# Minibinder mutations against a bacterial DinB family protein

This site asks a binder to cover a long, mostly helical surface on which leucine, isoleucine and aromatic side chains alternate with polar and charged groups. The nonpolar patches offer packing, but any polar group buried along the way needs a partner to replace the water it loses. The target is a bacterial DinB family protein, and the binder is a three-helix miniprotein of 73 residues.

Target sequence: MKTALLKLFDLQLTKLSTEISLYADEDALWKSTSSVPNSGGNLCLHLIGNLNHFIGATLGNSGYIRHRDDEFSLKGIAIKQLKAQIESTKQVIKKTIESLNDTDFDKTYPITVFGTEMTTTYFLIHLTGHLNYHLGQLNYHRRLIC

Starting binder sequence: GELERFARLQRRMEEAAARYERVRHSADPDSAELDAIDDEMVAIVQQMMEVIDDGGFRELGVPEDQVFLMDKI

Modelled complex:
């Protein structure tokens, strides 16, 4: 499980970094419309904030303080800066998951997110699904705007 | 279509996670079965990434029950 999760998050965050680099320009990355309210830049910030909160802070005690509203309201961050934040997030996830033992994976995840309890294993697998879902939205945003 | 294929892959991922948990917490966990489920999950995510590359999100929609869970975090 640990090796599989590390591989999945590395593949998916590498894909995220590639996807934001494929935008025609930085203005396109932050553009939104009434039919496409979440820009690719905001979806990228949301994924960074989500993973640093639920993995880094919650499991790794990183000290990360999430400001979820900023993930959807900030604009104009350079692609190079977002790529650096994605790489930092990859290292936080790697360090955190590598530090977990089998007992840590089998425990109830420390936060009740969906009104039900689940194992840390199950919730981490759910986070890979969340990452793929928003990767799809980000890819489609790029195809629509660019 | 492509959105339906992505949704099927997400359900297969949830089913694989549930099978992993059942085997992991059984009386005699089979490490080879656990490793095979791990490999299956990696393969599913790779297929999801192929659907994305093929433009499978041409409409900004996934089944509404999955959107509700994804938008909460």
């Amino acid at each position: 499980m640990k090796t599989a999760l590390l591989k999945l998050f590395d593949l998916q965050l590498t894909k995220l970094s590639t996807e934001i680099s494929l935008y025609a320009d930085e203005d396109a990355l932050w553009k939104s419309t009434s039919s496409v309210p979440n820009s690719g830049g905001n979806l990228c910030l949301h994924l960074i904030g989500n993973l640093n909160h639920f993995i880094g802070a919650t499991l790794g005690n990183s000290g990360y303080i999430r400001h979820r509203d900023d993930e959807f309201s900030l604009k104009g961050i350079a692609i190079k800066q977002l790529k650096a934040q994605i790489e930092s997030t990859k290292q936080v996830i790697k360090k955190t998951i590598e530090s977990l033992n089998d007992t840590d994976f089998d425990k109830t995840y420390p936060i009740t997110v969906f009104g039900t309890e689940m194992t840390t294993t199950y919730f981490l697998i759910h986070l890979t699904g969340h990452l793929n879902y928003h990767l799809g939205q980000l890819n489609y945003h790029r195809r629509l705007i660019c | 279509g492509e959105l339906e294929r992505f949704a099927r892959l997400q359900r297969r991922m949830e089913e694989a996670a549930a099978r992993y948990e059942r085997v992991r917490h059984s009386a005699d966990p089979d490490s080879a079965e656990l490793d095979a489920i791990d490999d299956e999950m990696v393969a599913i995510v790779q297929q999801m990434m192929e659907v994305i590359d093929d433009g499978g999100f041409r409409e900004l929609g996934v089944p509404e029950d999955q959107v509700f869970l994804m938008d909460k975090i």

Structures and effects are all computed, not measured, with designs compared by a score of the modelled interface. Each candidate is made by mutating the best binder so far, the incumbent, and is judged against it.

## A17W and E59I

Together, A17W and E59I are predicted to be severely damaging. In the incumbent, Ala17 of helix 1 lies against target Tyr122 and Ile125, while loop residue Glu59 has no consistent partner. The candidate yields no reliable pose. An indole may be too large for the alanine's space, but the two mutations cannot be separated.

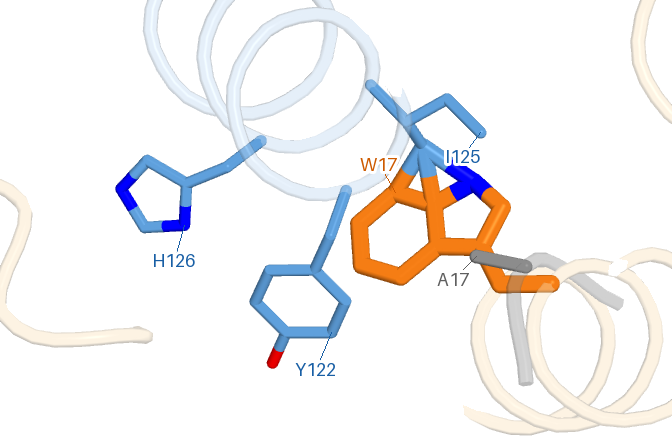
A17W beside target Tyr122, Ile125 and His126, with the old side chain gray, the new one orange and target residues blue. The close-ups each come from a single predicted structure, whose polar contacts are dashed; the text goes by what most predictions agree on, which may be fewer bonds.

## R24H

R24H is far inferior by the score. Arg24 in binder helix 1 forms a salt bridge with target Asp106, which histidine replaces with a hydrogen bond. Binder Tyr20 and Glu21 also lose their packing against target Thr121. The shorter, mostly neutral imidazole probably anchors this end of the helix less well.

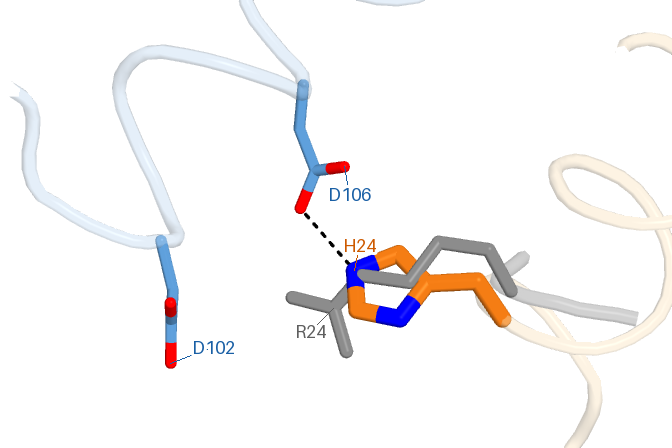
R24H with target Asp102 and Asp106.

## M49F

M49F is predicted to be advantageous. Met49 in binder helix 2 contacts target Leu11 and Lys15, and phenylalanine keeps both while adding Gln12. A broad, rigid ring plausibly covers the leucine and the aliphatic stems of its polar neighbours more fully, although several helix 1 contacts also shift. This candidate becomes the incumbent.

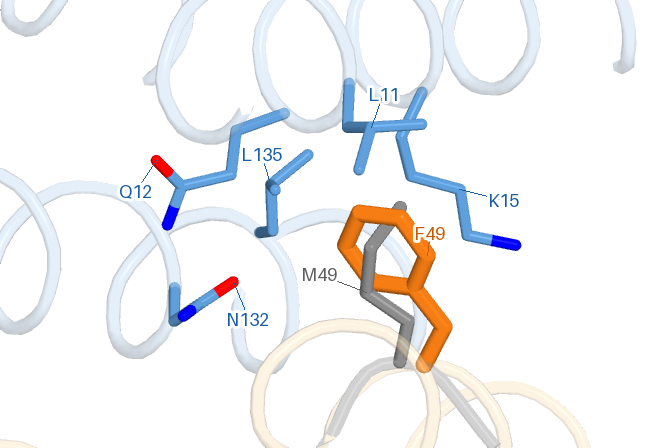
M49F with target Leu11, Gln12, Lys15, Asn132 and Leu135.

## I73Y

I73Y is predicted to be tolerated, without gain, and is not kept. The binder's terminal Ile73 sits among target Phe54, Phe114, His126 and His130, with backbone hydrogen bonds to Asn50 and Arg66. Tyrosine adds target Val113 and Phe123 but gives up His126 and the Asn50 bond, so gains and losses may cancel.

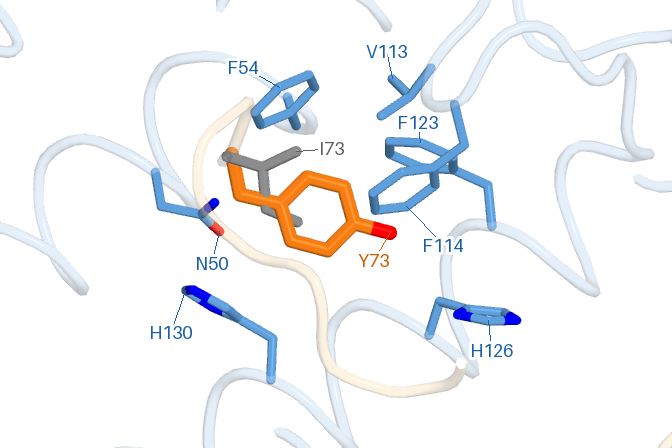
I73Y with target Asn50, Phe54, Val113, Phe114, Phe123, His126 and His130.

## F49Y and F57L

The candidate carrying F49Y and F57L is greatly inferior by the score. The incumbent's Phe49 covers target Leu11, Gln12 and Lys15, and its loop residue Phe57 meets target Tyr133 and Gly136. No dependable pose emerges after mutation. Either a poorly accommodated hydroxyl at 49 or the loss of the ring at 57 could be responsible.

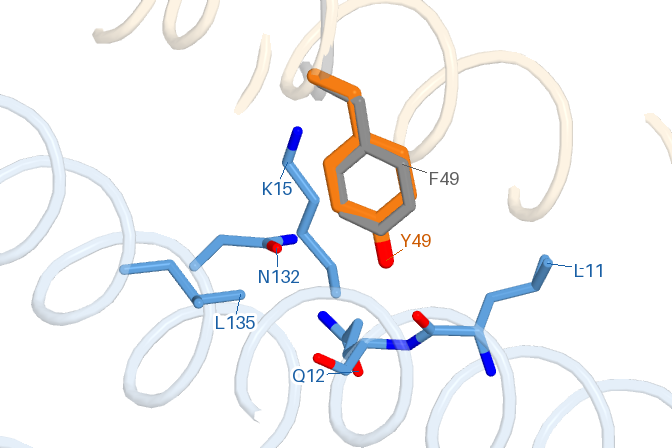
F49Y with target Leu11, Gln12, Lys15, Asn132 and Leu135.

## F6M, G55A and I73V

F6M, G55A and I73V are jointly predicted to be damaging. Phe6 in binder helix 1 rests on target Asn132 and Tyr133, whereas methionine only grazes Asn132. Binder Val73 keeps the backbone hydrogen bonds but loses target His126, and loop position 55 remains at the fringe of target Arg143. Thinner packing at both ends of the binder is a plausible cause.

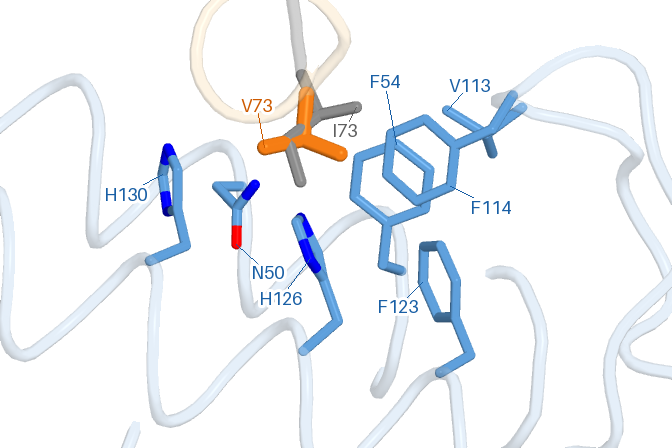
I73V with target Asn50, Phe54, Phe114, His126 and His130.

## E14D, I52A and D54S

A large loss by the score follows E14D, I52A and D54S. Ile52 in binder helix 2 lies on target Leu135, Gly136 and Asn139, while binder Glu14 and Asp54 make only glancing contacts. The candidate adopts a different pose, with Ala52 against target Tyr122. Removing the isoleucine's bulk may release a locating contact, though that mutation is not isolated.

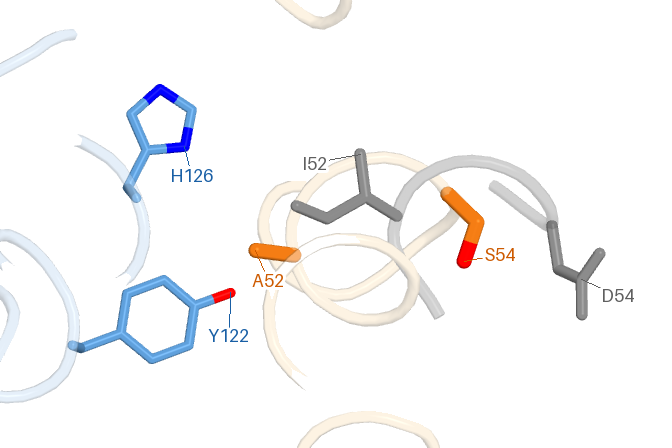
I52A and D54S with target Tyr122 and His126, the old binder superimposed on the new pose.

## F57L

Alone, F57L is level with the incumbent by the score and is not adopted. Leucine preserves the packing on target Tyr133 and Gly136 and adds a backbone hydrogen bond to Gly136, while binder Arg58 loses one to target Tyr140. An aromatic ring therefore seems unnecessary here, which points to F49Y, or its combination with F57L, as the source of that pair's large loss.

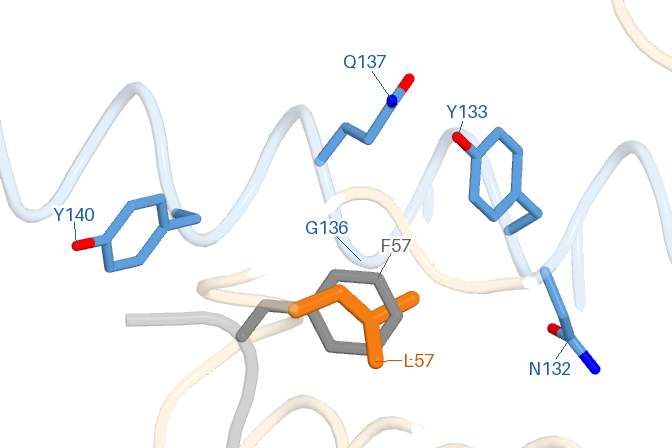
F57L with target Asn132, Tyr133, Gly136, Gln137 and Tyr140.

## F49L and D53E

Combining F49L with D53E is predicted to be damaging. Binder Leu49 retains target Lys15 but reaches neither Leu11 nor Gln12. Next along the helix face, Glu53 reproduces the contacts of Asp53: a salt bridge to target Lys15, a backbone hydrogen bond to Arg143 and proximity to the like-charged Glu19. The reduced coverage at 49 is thus the likelier cause.

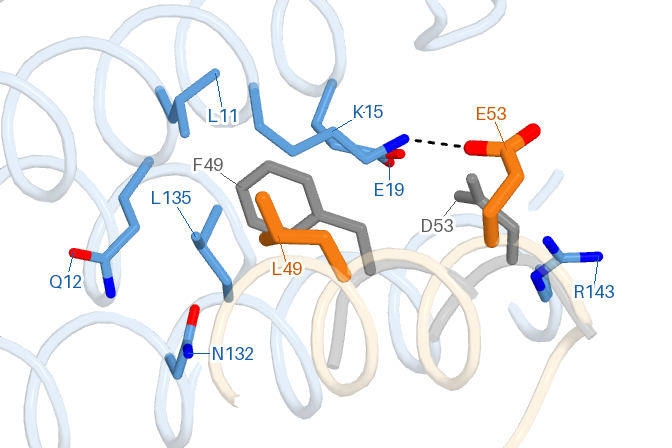
F49L and D53E with target Leu11, Gln12, Lys15, Glu19 and Arg143.

## I52V and L69I

I52V with L69I is predicted to be tolerated, and the incumbent stands. Binder Val52 still contacts target Leu135, Gly136 and Asn139, and Ile69 in helix 3 still meets target Phe114. Both positions appear to accept a similar branched hydrophobe.

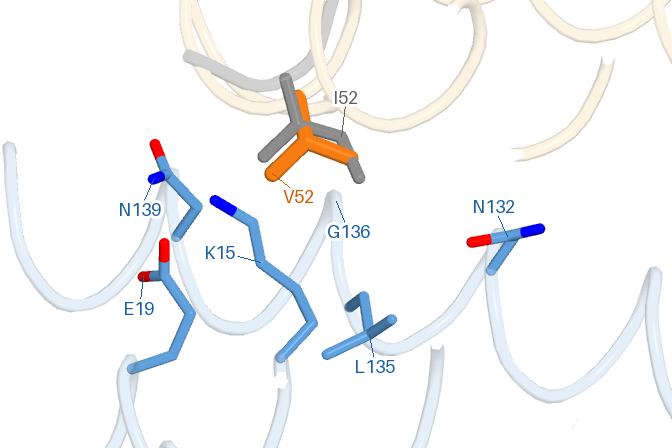
I52V with target Leu135, Gly136 and Asn139.

## F6Y, F49A and I73V

F6Y, F49A and I73V give a candidate that is far inferior by the score. It has no credible pose from which to read new contacts. Alanine removes the ring that covers target Leu11, Gln12 and Lys15, a plausible liability. However, the added hydroxyl near target Tyr133 and the smaller terminal side chain near Phe54 may also contribute.

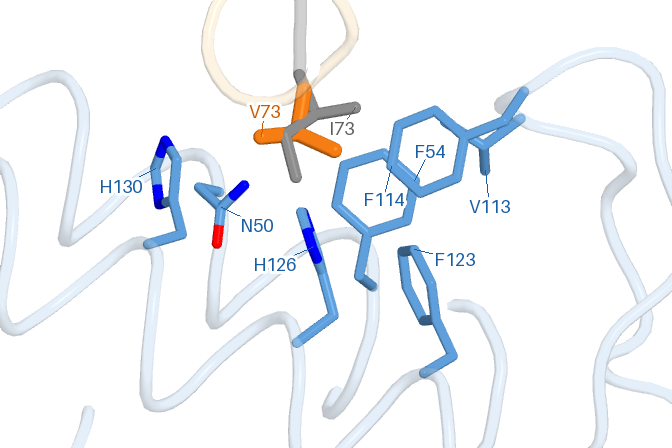
I73V with target Asn50, Phe54, Phe114, His126 and His130.

## F6W and M41L

The F6W and M41L candidate is superior by the score. Binder Trp6 contacts target Asn132 and Tyr133, as phenylalanine does, but offers a larger surface. In helix 2, Leu41 keeps target Met1 and exchanges Leu8 for Ile125. Binder Met13 gains target Thr128 and Gly129, and Ala17 regains Tyr122, suggesting that helix 1 seats better. Neither mutation can take sole credit, and both pass into the new incumbent.

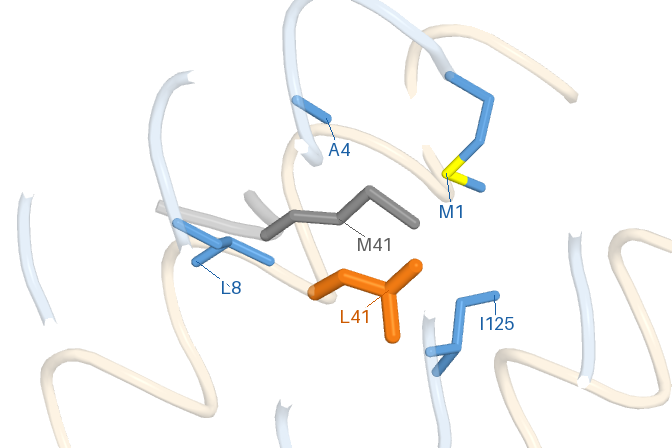
M41L with target Met1, Ala4, Leu8 and Ile125.

## M48E

M48E is neutral by the score and is not carried forward. Met48 in binder helix 2 touches target Asn132, and glutamate keeps that contact while hydrogen bonding to it. The new bond may only repay the cost of desolvating a carboxylate, and binder Met13 also loses target Thr128 and Gly129.

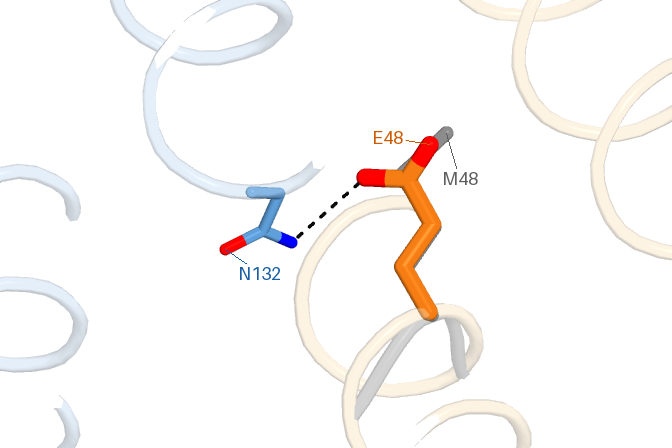
M48E with target Asn132.

## W6F, E21Q and D65E

The set W6F, E21Q and D65E is inferior by the score. Binder Phe6 has the same partners as tryptophan, and position 65 in helix 3 stays clear of the target. Gln21 keeps the glutamate's hydrogen bond to target Thr119 and adds one to Thr121, but loses Tyr122. Binder Met13 and Ala17 shed their recently gained contacts, so helix 1 may sit less snugly.

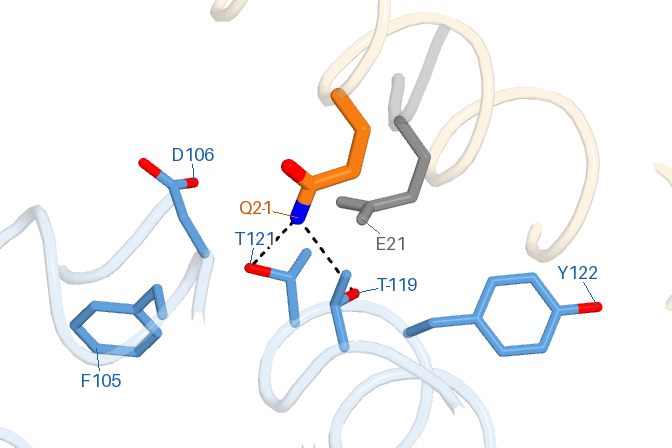
E21Q with target Asp106, Thr119, Thr121 and Tyr122.

## W6F, E21Q and L60T

With L60T as their partner, W6F and E21Q are again predicted to be damaging. Binder Gln21 holds target Thr119 and Tyr122 but loses Thr121, and Phe6 keeps Asn132 and Tyr133. In the loop, Thr60 just brushes target Ser35 and Tyr140, where leucine has no stable contact. The repeated loss casts suspicion on the two shared mutations without distinguishing between them.

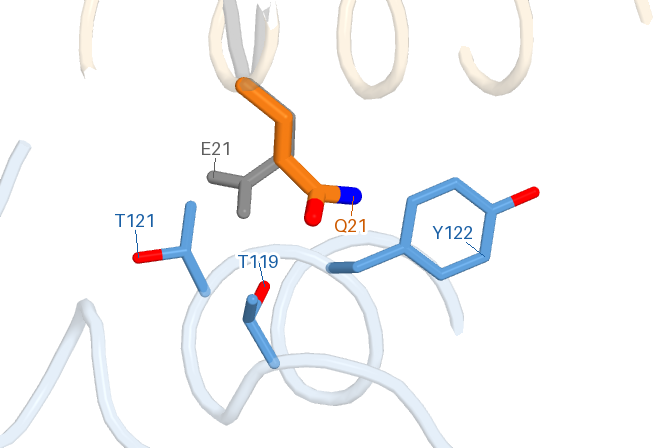
E21Q with target Thr119, Thr121 and Tyr122.

## D38N, F57P and P63L

Severe damage is predicted for D38N, F57P and P63L together. Asp38 in binder helix 2 hydrogen bonds to the backbone of target Met1, and asparagine keeps only the packing. Binder Phe57 spans target Tyr133, Gly136, Gln137 and Tyr140, whereas proline scarcely reaches Tyr140. Binder Leu63 retains target Tyr133. Both lost interactions could matter, and moving a proline may also reshape the loop.

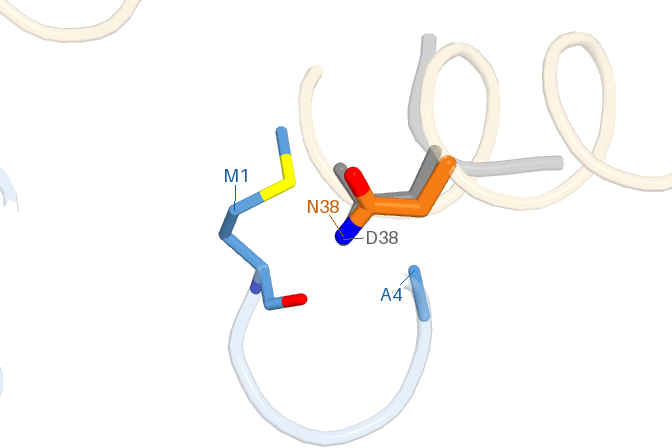
D38N with target Met1 and Ala4.

## G55P

G55P is inferior by the score. Either residue makes only marginal contact with target Arg143, but the backbone hydrogen bond to that arginine shifts from binder Asp53 to Ile52 and Asp54. Binder Trp6 loses target Tyr133, and Phe49 loses Asn132. Proline probably restricts a turn after helix 2 that glycine accommodates easily.

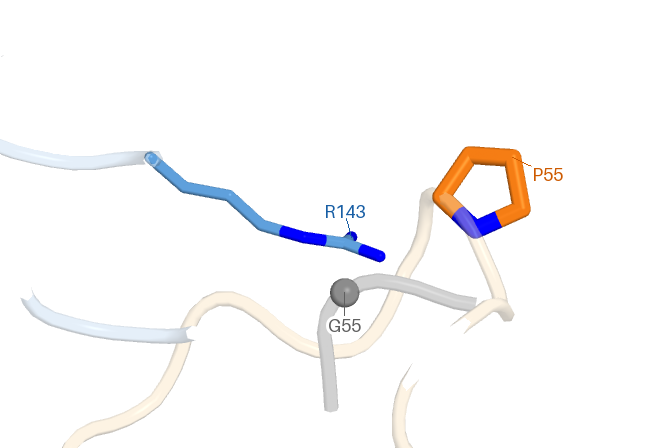
G55P with target Arg143, the old binder superimposed on the new pose.

## E21Q and L69G

Pairing E21Q with L69G is predicted to be damaging. Binder Gln21 loses the hydrogen bond to target Thr119 and touches only Thr121. Gly69 abandons the leucine's contacts with target Phe114 and His126, and glycine may also loosen helix 3. Every candidate with E21Q so far is inferior, although none tests it alone.

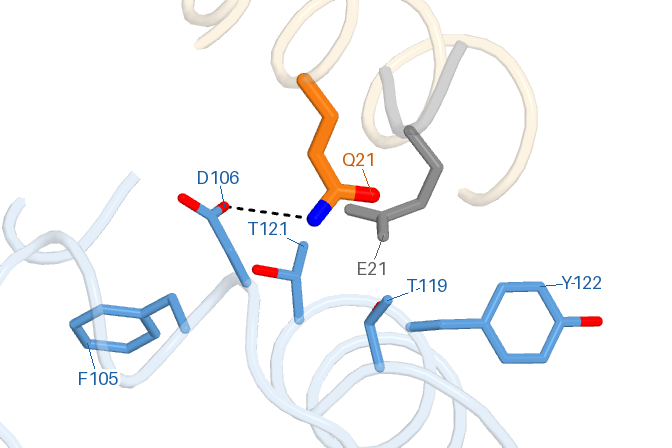
E21Q with target Asp106, Thr119, Thr121 and Tyr122.

## L60T, D65E and M70F

L60T, D65E and M70F are together predicted to be advantageous. Met70 in binder helix 3 contacts target Gly129, His130 and Tyr133, and phenylalanine adds His126. Binder Glu59 also gains a hydrogen bond to target Tyr133. Positions 60 and 65 have no persistent target contact before or after, so the ring's fit among aromatic neighbours is the most direct explanation, though indirect effects remain possible. This candidate replaces the incumbent.

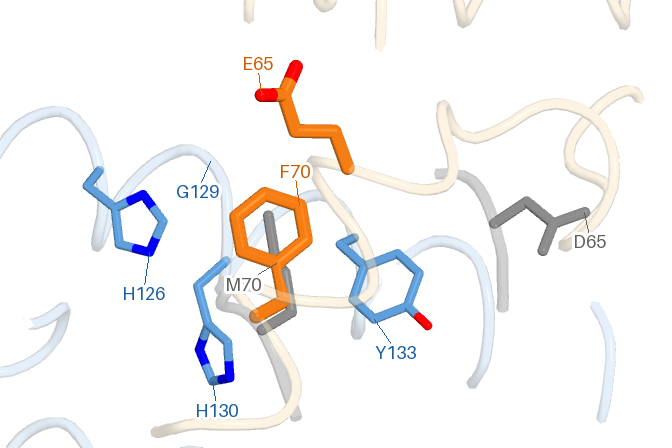
M70F and D65E with target His126, Gly129, His130 and Tyr133.

## The resulting design

The best design carries F6W, M41L, M49F, L60T, D65E and M70F. It is far superior to the start by the score, and its interface is predicted with confidence.

Final binder sequence: GELERWARLQRRMEEAAARYERVRHSADPDSAELDAIDDELVAIVQQMFEVIDDGGFRETGVPEEQVFLFDKI

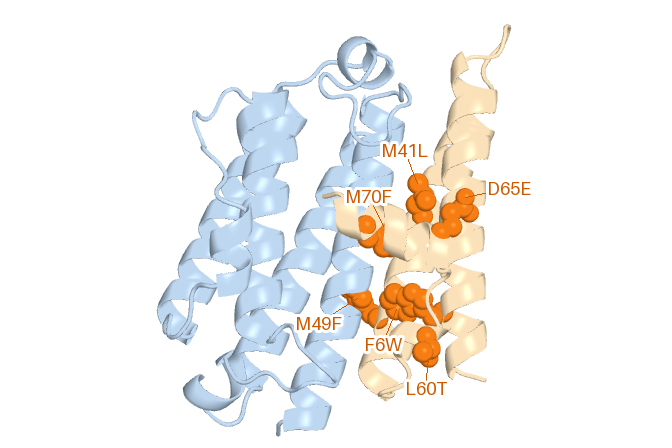
The whole final complex, with the target pale blue, the binder pale orange and side chains that differ from the start as orange spheres.

## What the target wants from a binder

The predictions favor broad hydrophobic side chains along the target's helices. The clearest case is binder Phe49 over target Leu11, Gln12 and Lys15. Trp6 near target Asn132, Leu41 between Met1 and Ile125, and Phe70 against His126, His130 and Tyr133 are also favored, though each is supported only in combination. Binder position 52 accepts isoleucine or valine, 57 phenylalanine or leucine, 69 leucine or isoleucine, and 73 isoleucine or tyrosine.

Around this packing, the predictions favor binder Arg24 paired with target Asp106. The best design also retains an acid at 53 facing target Lys15, Glu21 bonded to target Thr119, and Asp38 bonded to the backbone of target Met1.

Histidine at binder position 24 and proline at 55 are best avoided, since each is damaging alone in the models. Evidence from combined mutations also cautions against tryptophan at 17, glutamine at 21, tyrosine or small side chains at 49, alanine at 52, proline at 57 and glycine at 69.